# Nanobody mutations against a JAB domain-containing protein

The target was a JAB domain-containing protein from Gammaproteobacteria.

Target sequence: MNYILNVHTSRSNVCAGTINAAPVYPREVVRRALLHNAAAVILSHNHPSGDPEPSGADTRITDELQQALALVDVRLLDHFVVGEGRPVSFAERGLLSPPQPRLFG

Starting nanobody (numbered sequentially, not by an antibody scheme): QVQLVESGGGLVQAGGSLRLSCAASGSWSDVYLLGWYRQAPGKQRELVAVILSDGDTRYADSVEGRSTISSDNAKNTVYLQLSSLKPEDTAVYYCNAVQMPDGPSLIKNLYWGQGTQVTVSS

Modelled complex:
Amino acid sequence: MNYILNVHTSRSNVCAGTINAAPVYPREVVRRALLHNAAAVILSHNHPSGDPEPSGADTRITDELQQALALVDVRLLDHFVVGEGRPVSFAERGLLSPPQPRLFG
Amino acid sequence: QVQLVESGGGLVQAGGSLRLSCAASGSWSDVYLLGWYRQAPGKQRELVAVILSDGDTRYADSVEGRSTISSDNAKNTVYLQLSSLKPEDTAVYYCNAVQMPDGPSLIKNLYWGQGTQVTVSS
């Protein structure tokens, strides 16, 4: 499973970056977001099966990554699952939550 | 269990400086992220500064250039030096510690302190 980290900085620069990490480690995602001075990130990964339907594991890691990124003031804009055909967007499916006040109190 | 205790808050005149400290008791292993956050009455808690175990830092735009976060791992303590303080810096400041083990696991534990009041008078 490959995760592609697209980076958008707060200075209105749009940077497309790729993190080839399998497995994806939360520390590494946070570190790379800070290395790129990101204000926001987009994740994507592929399913070798070709089925782009998000798994329960995909949803769980996405939520935990969003929480970790919020602690460093980086917004997770979306997560795409790439298979055959059109990628599936977590945001379009309502699978992304806004950063929740529970992390901050 | 980890407990976090902030100290160093108080009343300070605009333009002054403070050093906030956050001491931890208990297990410190796997602590990856240390941070300072602040909350003014009626507002959401917001990031002030964070430091990762590798030394990488991030600062909120509102305090960049006026603040320094650092850690002393031997004492399990994180510091926030604030300078050129403004009335809008008035808030309760909270420290935070996050245990994130290396590997596929995400957040192991998340700890917050009880806060220390900083009041900046004009």
């Amino acid at each position: 499973m490959n995760y592609i980290l697209n980076v958008h900085t707060s200075r209105s620069n749009v940077c497309a970056g790729t993190i080839n990490a399998a497995p994806v480690y939360p520390r590494e995602v946070v570190r790379r977001a800070l290395l790129h001075n990101a204000a926001a990130v987009i994740l994507s990964h592929n399913h070798p099966s070709g089925d782009p339907e998000p798994s329960g594991a995909d949803t769980r890691i996405t939520d935990e990554l969003q929480q970790a990124l919020a602690l460093v003031d980086v917004r997770l804009l979306d997560h795409f699952v790439v298979g055959e055909g059109r990628p599936v967007s977590f945001a379009e499916r309502g699978l992304l939550s806004p950063p929740q006040p529970r992390l901050f109190g | 269990q980890v407990q976090l205790v902030e100290s160093g808050g108080g009343l300070v005149q605009a333009g002054g400086s403070l050093r906030l400290s956050c001491a931890a008791s208990g297990s410190w292993s796997d602590v990856y992220l240390l941070g300072w956050y602040r909350q003014a009455p009626g507002k959401q808690r917001e990031l002030v500064a964070v430091i990762l175990s590798d030394g990488d830092t991030r600062y909120a735009d509102s305090v960049e250039g006026r603040s320094t976060i650092s850690s002393d791992n031997a004492k399990n303590t994180v510091y926030l030096q604030l300078s050129s303080l403004k009335p809008e810096d008035t808030a309760v400041y909270y420290c935070n510690a996050v245990q994130m083990p290396d590997g596929p696991s995400l957040i192991k534990n998340l700890y917050w302190g009880q806060g220390t009041q900083v009041t900046v008078s004009s």

All structures and binding effects described here were computed, not measured.

## Arg58Lys

In the starting nanobody, Arg58 of CDR2 lay against the target's Leu34 and hydrogen-bonded to the backbone of its Ala38 and Val72. The lysine version was predicted to bind better and became the current lead.

Lys58 kept the Leu34 contact and the bond to Val72 but gave up the one to Ala38, while the binder's Val98 eased away from the target's Leu71. Lysine's smaller charged tip may have fitted more comfortably, though the contacts alone did not explain the gain.

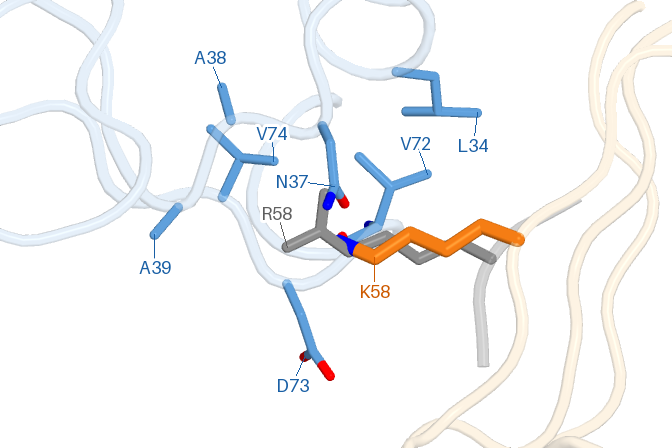
Arg58Lys near the target's Leu34, Ala38 and Val72, with the old side chain gray, the new one orange and target residues blue. Dashes in these pictures mark polar contacts in a single prediction; only those that persist from model to model count as bonds in the text.

## Leu33Arg

Leu33, in CDR1, only grazed the target's Val72. Replacing it with arginine was computed to be highly unfavorable, and the mutation was dropped.

No reliable binding arrangement emerged. A plausible reading is that a long, charged side chain had no polar partner beside the target's hydrophobic Leu71 and Val72.

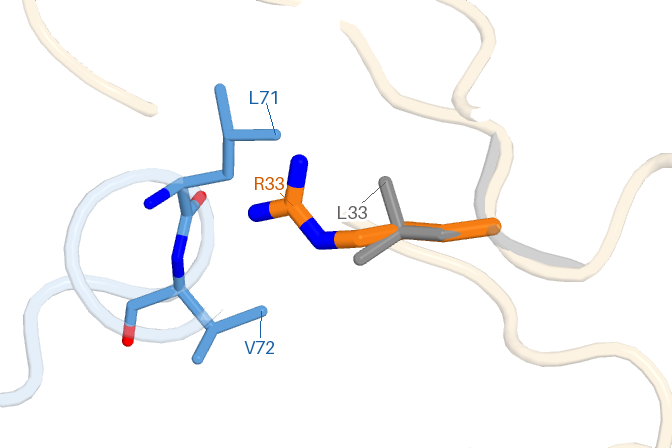
Leu33Arg laid onto the earlier design's pose, beside the target's Leu71 and Val72.

## Pro101Lys

The CDR3 residue Pro101 sat just within reach of the target's Arg27. With lysine there, the design was a poorer predicted binder than the current lead and was set aside.

The complex could not be modelled with confidence, so any explanation is tentative. Bringing a positive charge close to the target's arginine was one likely cost.

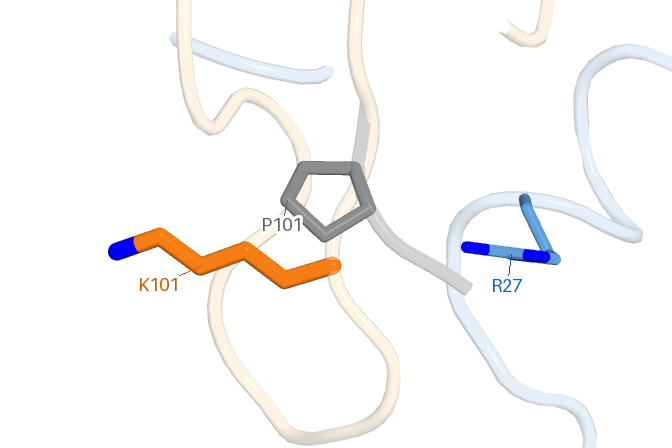
Pro101Lys next to the target's Arg27.

## Leu106Asn

Further along CDR3, Leu106 rested on the target's Arg60, Ile61 and Glu64. Asparagine left predicted binding about the same, and the current lead stayed.

Asn106 held on to Glu64 alone. The binder's Tyr32, Tyr37 and Gln39 also lost their packing against the target's Val30, Leu71 and Phe104, respectively. Since all this cost so little, the leucine was probably contributing less than its contacts suggested.

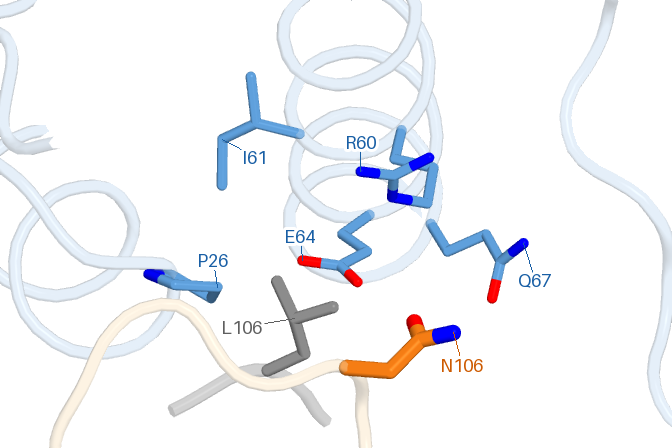
Leu106Asn among the target's Pro26, Arg60, Ile61 and Glu64.

## Gly103Trp

The binder's Gly103, in CDR3, brushed the target's Tyr25 and Pro26. A tryptophan here was predicted to bind far worse and was not kept.

This design gave no dependable model of the complex. There may have been no room for an indole ring, or the loop may have needed a backbone shape that glycine adopts more easily than other residues.

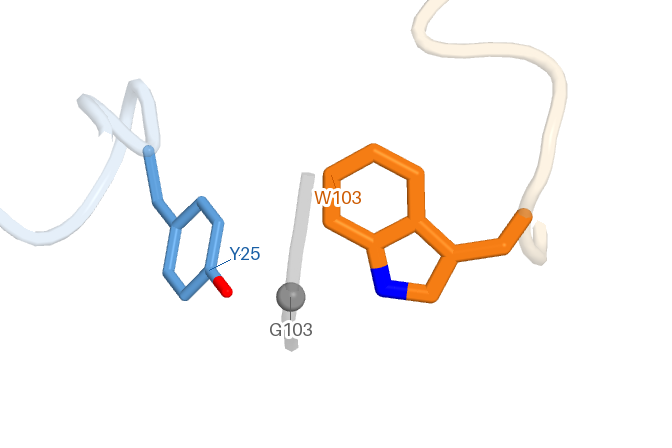
Gly103Trp laid onto the earlier design's pose, by the target's Tyr25.

## Asp54Ser

Asp54 of CDR2 made only marginal contact with the target's Arg31. The change to serine was computed to be roughly neutral, so the aspartate stayed.

Ser54 was just as peripheral. Elsewhere, the binder's Gln39, Arg45 and Leu106 lost contact with the target's Phe104, Leu103 and Arg60, respectively. In this design, the negative charge at position 54 apparently did little.

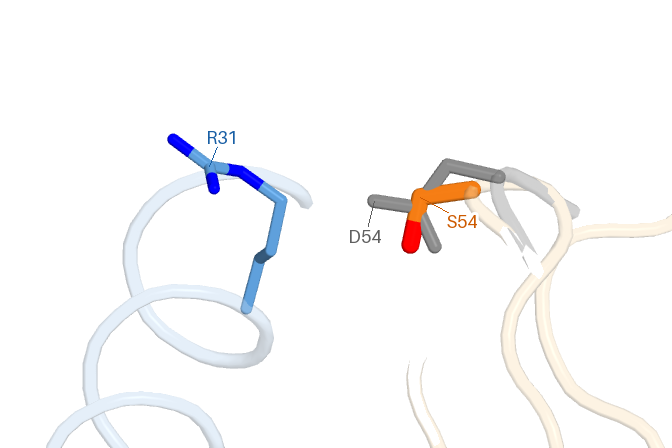
Asp54Ser near the target's Arg31.

## Leu52Gln

Leu52, also in CDR2, nestled against Arg31 and Leu34 on a target helix. Glutamine was expected to reduce affinity, and the current lead kept its leucine.

The mutant's placement on the target was uncertain. Leucine can cover both another leucine and the hydrocarbon stem of an arginine, and a polar amide was probably a poor substitute on that surface.

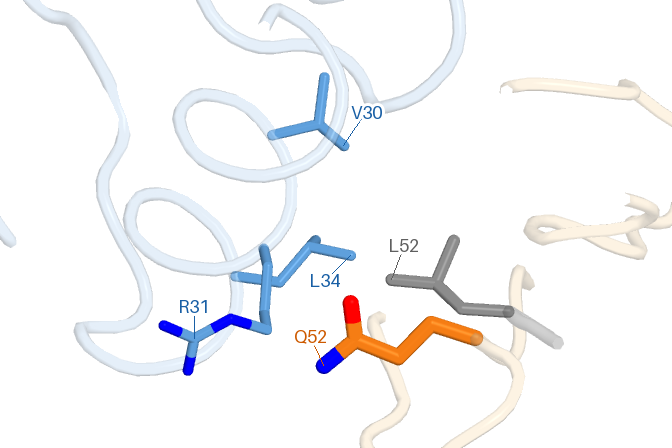
Leu52Gln with the target's Val30, Arg31 and Leu34.

## Val50Ile

The CDR2 residue Val50 sat against the target's Val72. Lengthening it to isoleucine gave a poorer predicted binder, which was discarded.

No trustworthy pose was available to show why. Both residues are hydrophobic and beta-branched, so size was the likelier problem: a snug site may not accept even one extra carbon.

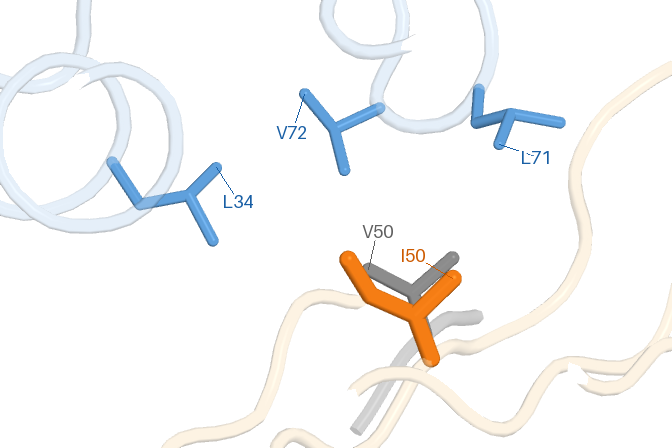
Val50Ile facing the target's Leu34, Leu71 and Val72.

## Pro101Phe

This design replaced CDR3's Pro101, at the fringe of the target's Arg27, with phenylalanine. Predicted affinity was essentially unchanged, and the mutation was not carried forward.

Phe101 hardly met Arg27 either. The binder's Asp102 gained a salt bridge to that arginine, but its Met100 lost a backbone hydrogen bond to it, along with packing on the target's Pro26. The binder's Gln39 also left the target's Phe104. Tolerance of a bulky, neutral ring suggested that lysine's problem here had been its charge more than the loss of proline.

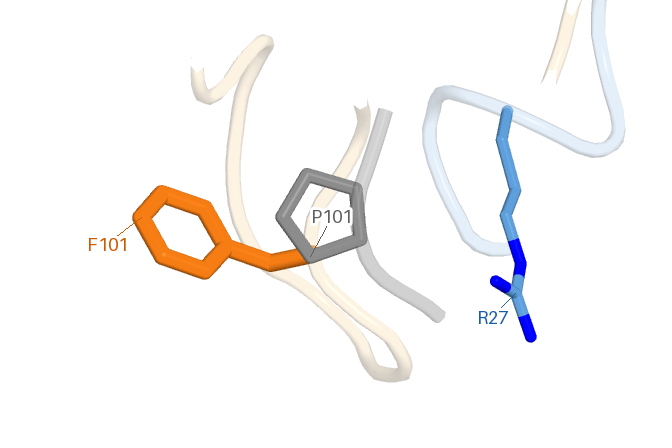
Pro101Phe beside the target's Arg27.

## Asn96Ser

At the base of CDR3, Asn96 had only a glancing contact with the target's Leu71. The serine design was predicted to bind about as well as the current lead and did not replace it.

Ser96 made no consistent contact with the target. The binder's Gln39 and Leu106 also slipped off the target's Phe104 and Arg60, respectively. Neither the asparagine nor those contacts seemed essential.

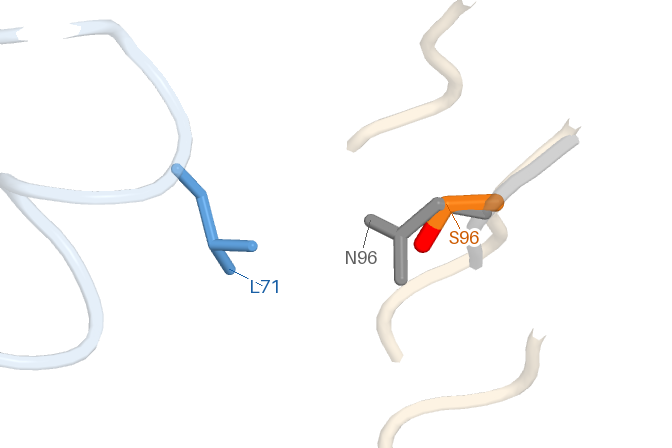
Asn96Ser near the target's Leu71.

## Leu106Trp

Here tryptophan replaced Leu106, the CDR3 residue lying on the target's Arg60, Ile61 and Glu64. The mutation was computed to make little difference, and the current lead stood.

Trp106 covered the target's Pro26, Ile61 and Glu64, and the binder's Lys58 gained a hydrogen bond to the backbone of the target's Asp73. With asparagine, leucine and tryptophan performing alike, side-chain packing at this position appeared to bring little net benefit.

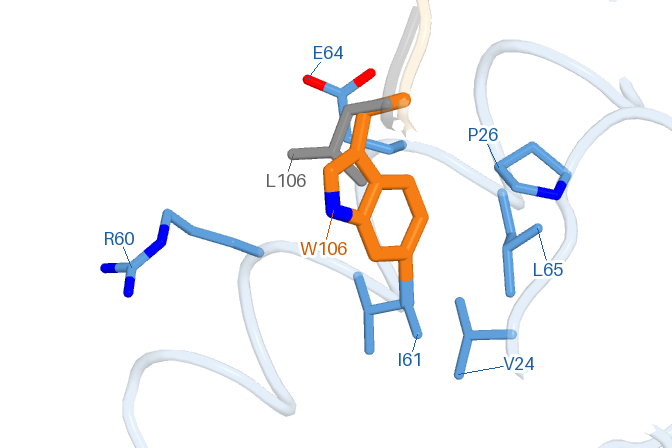
Leu106Trp among the target's Pro26, Arg60, Ile61 and Glu64.

## Val98Leu

In the current lead, Val98 of CDR3 scarcely reached the target's Leu71. Leucine was expected to enhance affinity, and this design became the current lead, carrying Arg58Lys with it.

Leu98 settled firmly against Leu71, as did the binder's Leu33. The binder's Tyr32 added a hydrogen bond to the backbone of the target's Arg31, while Gln39 lost its contact with the target's Phe104. The longer side chain probably filled a hydrophobic gap. Valine at position 50 had already been in good contact, which may be why extra length paid off only here.

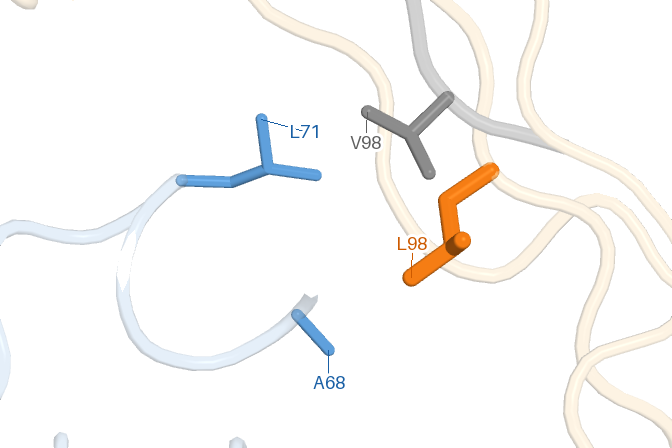
Val98Leu against the target's Ala68 and Leu71.

## Asp102Gln

Asp102, in CDR3, lay alongside the target's Arg27. Glutamine was computed to be unfavorable and was not adopted.

Gln102 still touched Arg27, but the nanobody shifted on the target, and its Val50 and Leu52 lost their hold on the target's Val72 and Val30, respectively. The mutation both removed a charge and lengthened the side chain, and this design alone could not separate the two effects.

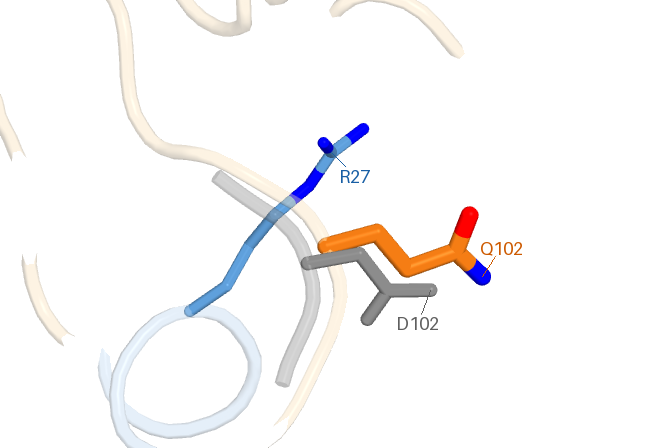
Asp102Gln alongside the target's Arg27.

## Tyr32Arg

Tyr32 of CDR1 hydrogen-bonded to the backbone of the target's Arg27 and Arg31 and leaned on its Arg27 and Val30. With arginine in its place, the nanobody was predicted to bind worse, so the tyrosine stayed.

Arg32 made none of those interactions and put a positive charge near Arg27. The binder also lost Ser53's hydrogen bond to Arg27, Asp102's packing on it and Met100's contact with the target's Pro26. Charge repulsion likely compounded the loss of the tyrosine.

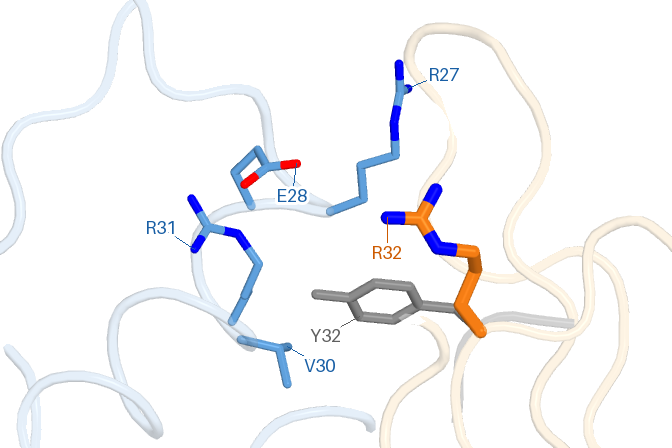
Tyr32Arg near the target's Arg27, Val30 and Arg31.

## Tyr32Val

This design put valine in place of the same tyrosine, with its backbone hydrogen bonds and its packing on the target's Arg27 and Val30. It was a poorer predicted binder than the current lead and was dropped.

Val32 touched the target's Arg27 and Arg31 but formed no hydrogen bonds. The binder's Leu33, Leu52 and Ser53 lost their links to the target's Leu71, Val30 and Arg27, respectively. Because a neutral replacement also fell short, the position seemed to depend on tyrosine's combination of reach, packing and hydrogen bonding.

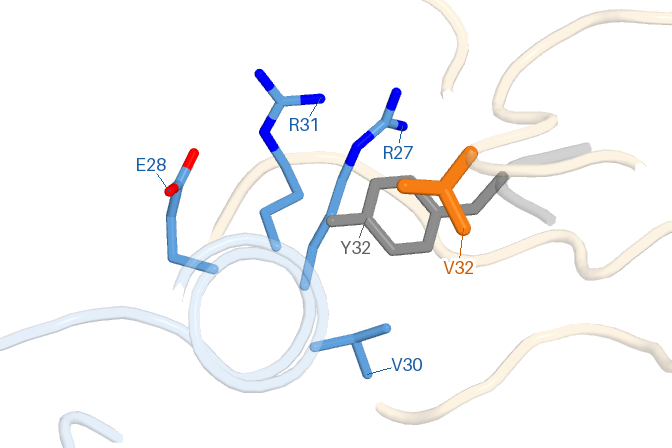
Tyr32Val with the target's Arg27, Val30 and Arg31.

## Leu106Gly

Glycine removed the side chain of CDR3's Leu106, which had been touching the target's Arg60, Ile61 and Glu64. The mutation was computed to be favorable and joined Arg58Lys and Val98Leu in the current lead.

Gly106 merely skimmed the target's Pro26, Ile61 and Glu64, and the binder's Tyr32 lost its bond to the backbone of the target's Arg31. These contacts did not account for the gain. As three quite different side chains had been interchangeable, glycine's backbone freedom may have let the loop settle more comfortably.

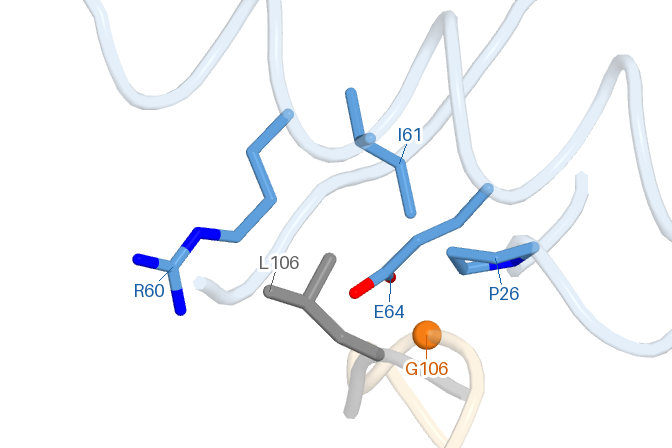
Leu106Gly by the target's Pro26, Ile61 and Glu64.

## Asp102Asn

Asp102 of CDR3, still resting on the target's Arg27, was changed to its neutral counterpart, asparagine. Affinity was expected to stay about level, and the current lead retained aspartate.

Asn102 made the same contact, with no other changes at the interface. The negative charge therefore looked dispensable, pointing to length as the likelier problem with glutamine, although that mutation had been tested before Leu106Gly.

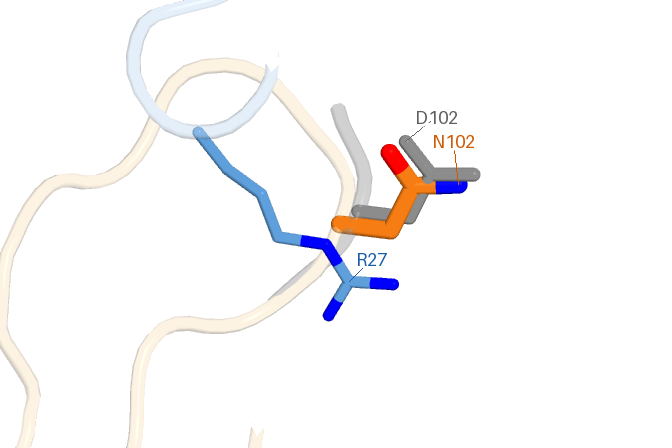
Asp102Asn against the target's Arg27.

## Leu52His

Histidine replaced Leu52, the CDR2 residue covering the target's Arg31 and Leu34. This design was predicted to bind much worse and was rejected.

His52 kept only the Arg31 contact, and the nanobody changed position. Its Asp54 and Asp56 formed salt bridges to Arg31, and its Met100 reached the target's Val30. However, the binder's Tyr32 left Val30, Leu33 left the target's Leu71, and Tyr37 lost its hydrogen bond to the Leu71 backbone. As with glutamine, a more polar residue seemed unsuited to this site, and the new salt bridges did not compensate.

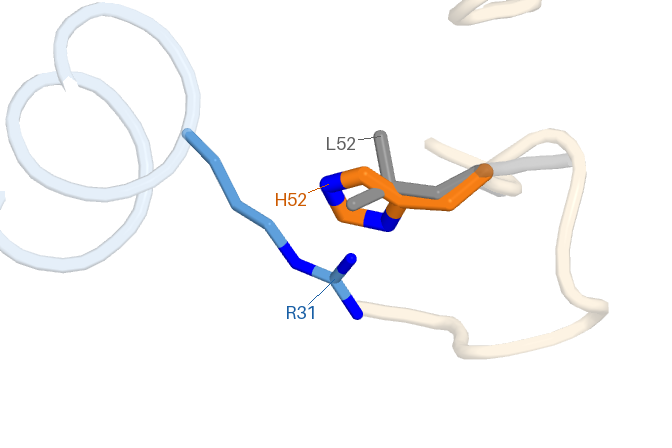
Leu52His near the target's Arg31, with the old binder laid onto the new pose.

## Asp56Val

Asp56 of CDR2 had formed a salt bridge with the target's Arg31 in the starting design, but in the current lead it hardly made contact. Valine gave a better predicted binder, which became the current lead.

Val56 lay on the target's Leu34 and Leu35, and the binder's Asp54 took up a salt bridge with Arg31. The binder's Leu33 and Tyr37 lost packing on the target's Leu71 and Leu103, respectively. The gain likely came from covering a hydrophobic patch while the neighboring aspartate paired with the arginine.

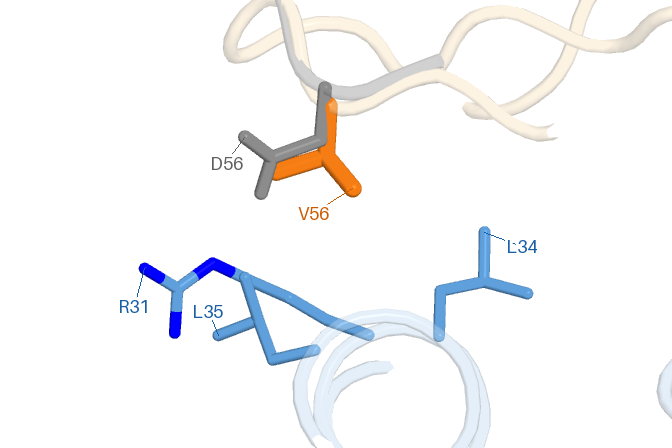
Asp56Val with the target's Arg31, Leu34 and Leu35.

## The final design

The best design combined Asp56Val, Arg58Lys, Val98Leu and Leu106Gly. It was predicted to bind far better than the starting nanobody, with a confidently modelled interface.

Final sequence: QVQLVESGGGLVQAGGSLRLSCAASGSWSDVYLLGWYRQAPGKQRELVAVILSDGVTKYADSVEGRSTISSDNAKNTVYLQLSSLKPEDTAVYYCNALQMPDGPSGIKNLYWGQGTQVTVSS

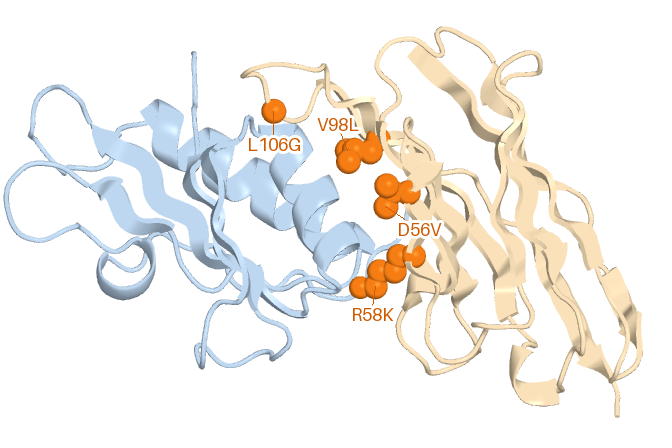
The whole final complex, with the target pale blue, the binder pale orange and the side chains that differ from the start shown as orange spheres.

## What this target wants from a binder

The predictions favored well-fitted hydrophobic side chains over two helical patches. At the target's Ala68, Leu71 and Val72, that meant leucine at binder position 98 and valine at 50. The binder's Tyr37, Leu47, Leu110 and Trp112 also contributed contacts there, though they were never mutated. At the target's Leu34 and Leu35, the preferred residues were leucine at 52 and valine at 56, with Lys58 spanning Leu34 and the backbone of Val72.

Around the target's Arg27 and Arg31, the models favored tyrosine at binder position 32 and a short side chain, aspartate or asparagine, at 102. The binder's Met100 and Asp54 supplied a backbone hydrogen bond and a salt bridge, respectively. Glycine was preferred at both 103 and 106 in CDR3.

The changes to avoid, by these predictions, were positive charges at binder positions 32, 33 and 101, polar residues at 52, a small side chain at 32, and added bulk at 50, 102 or 103.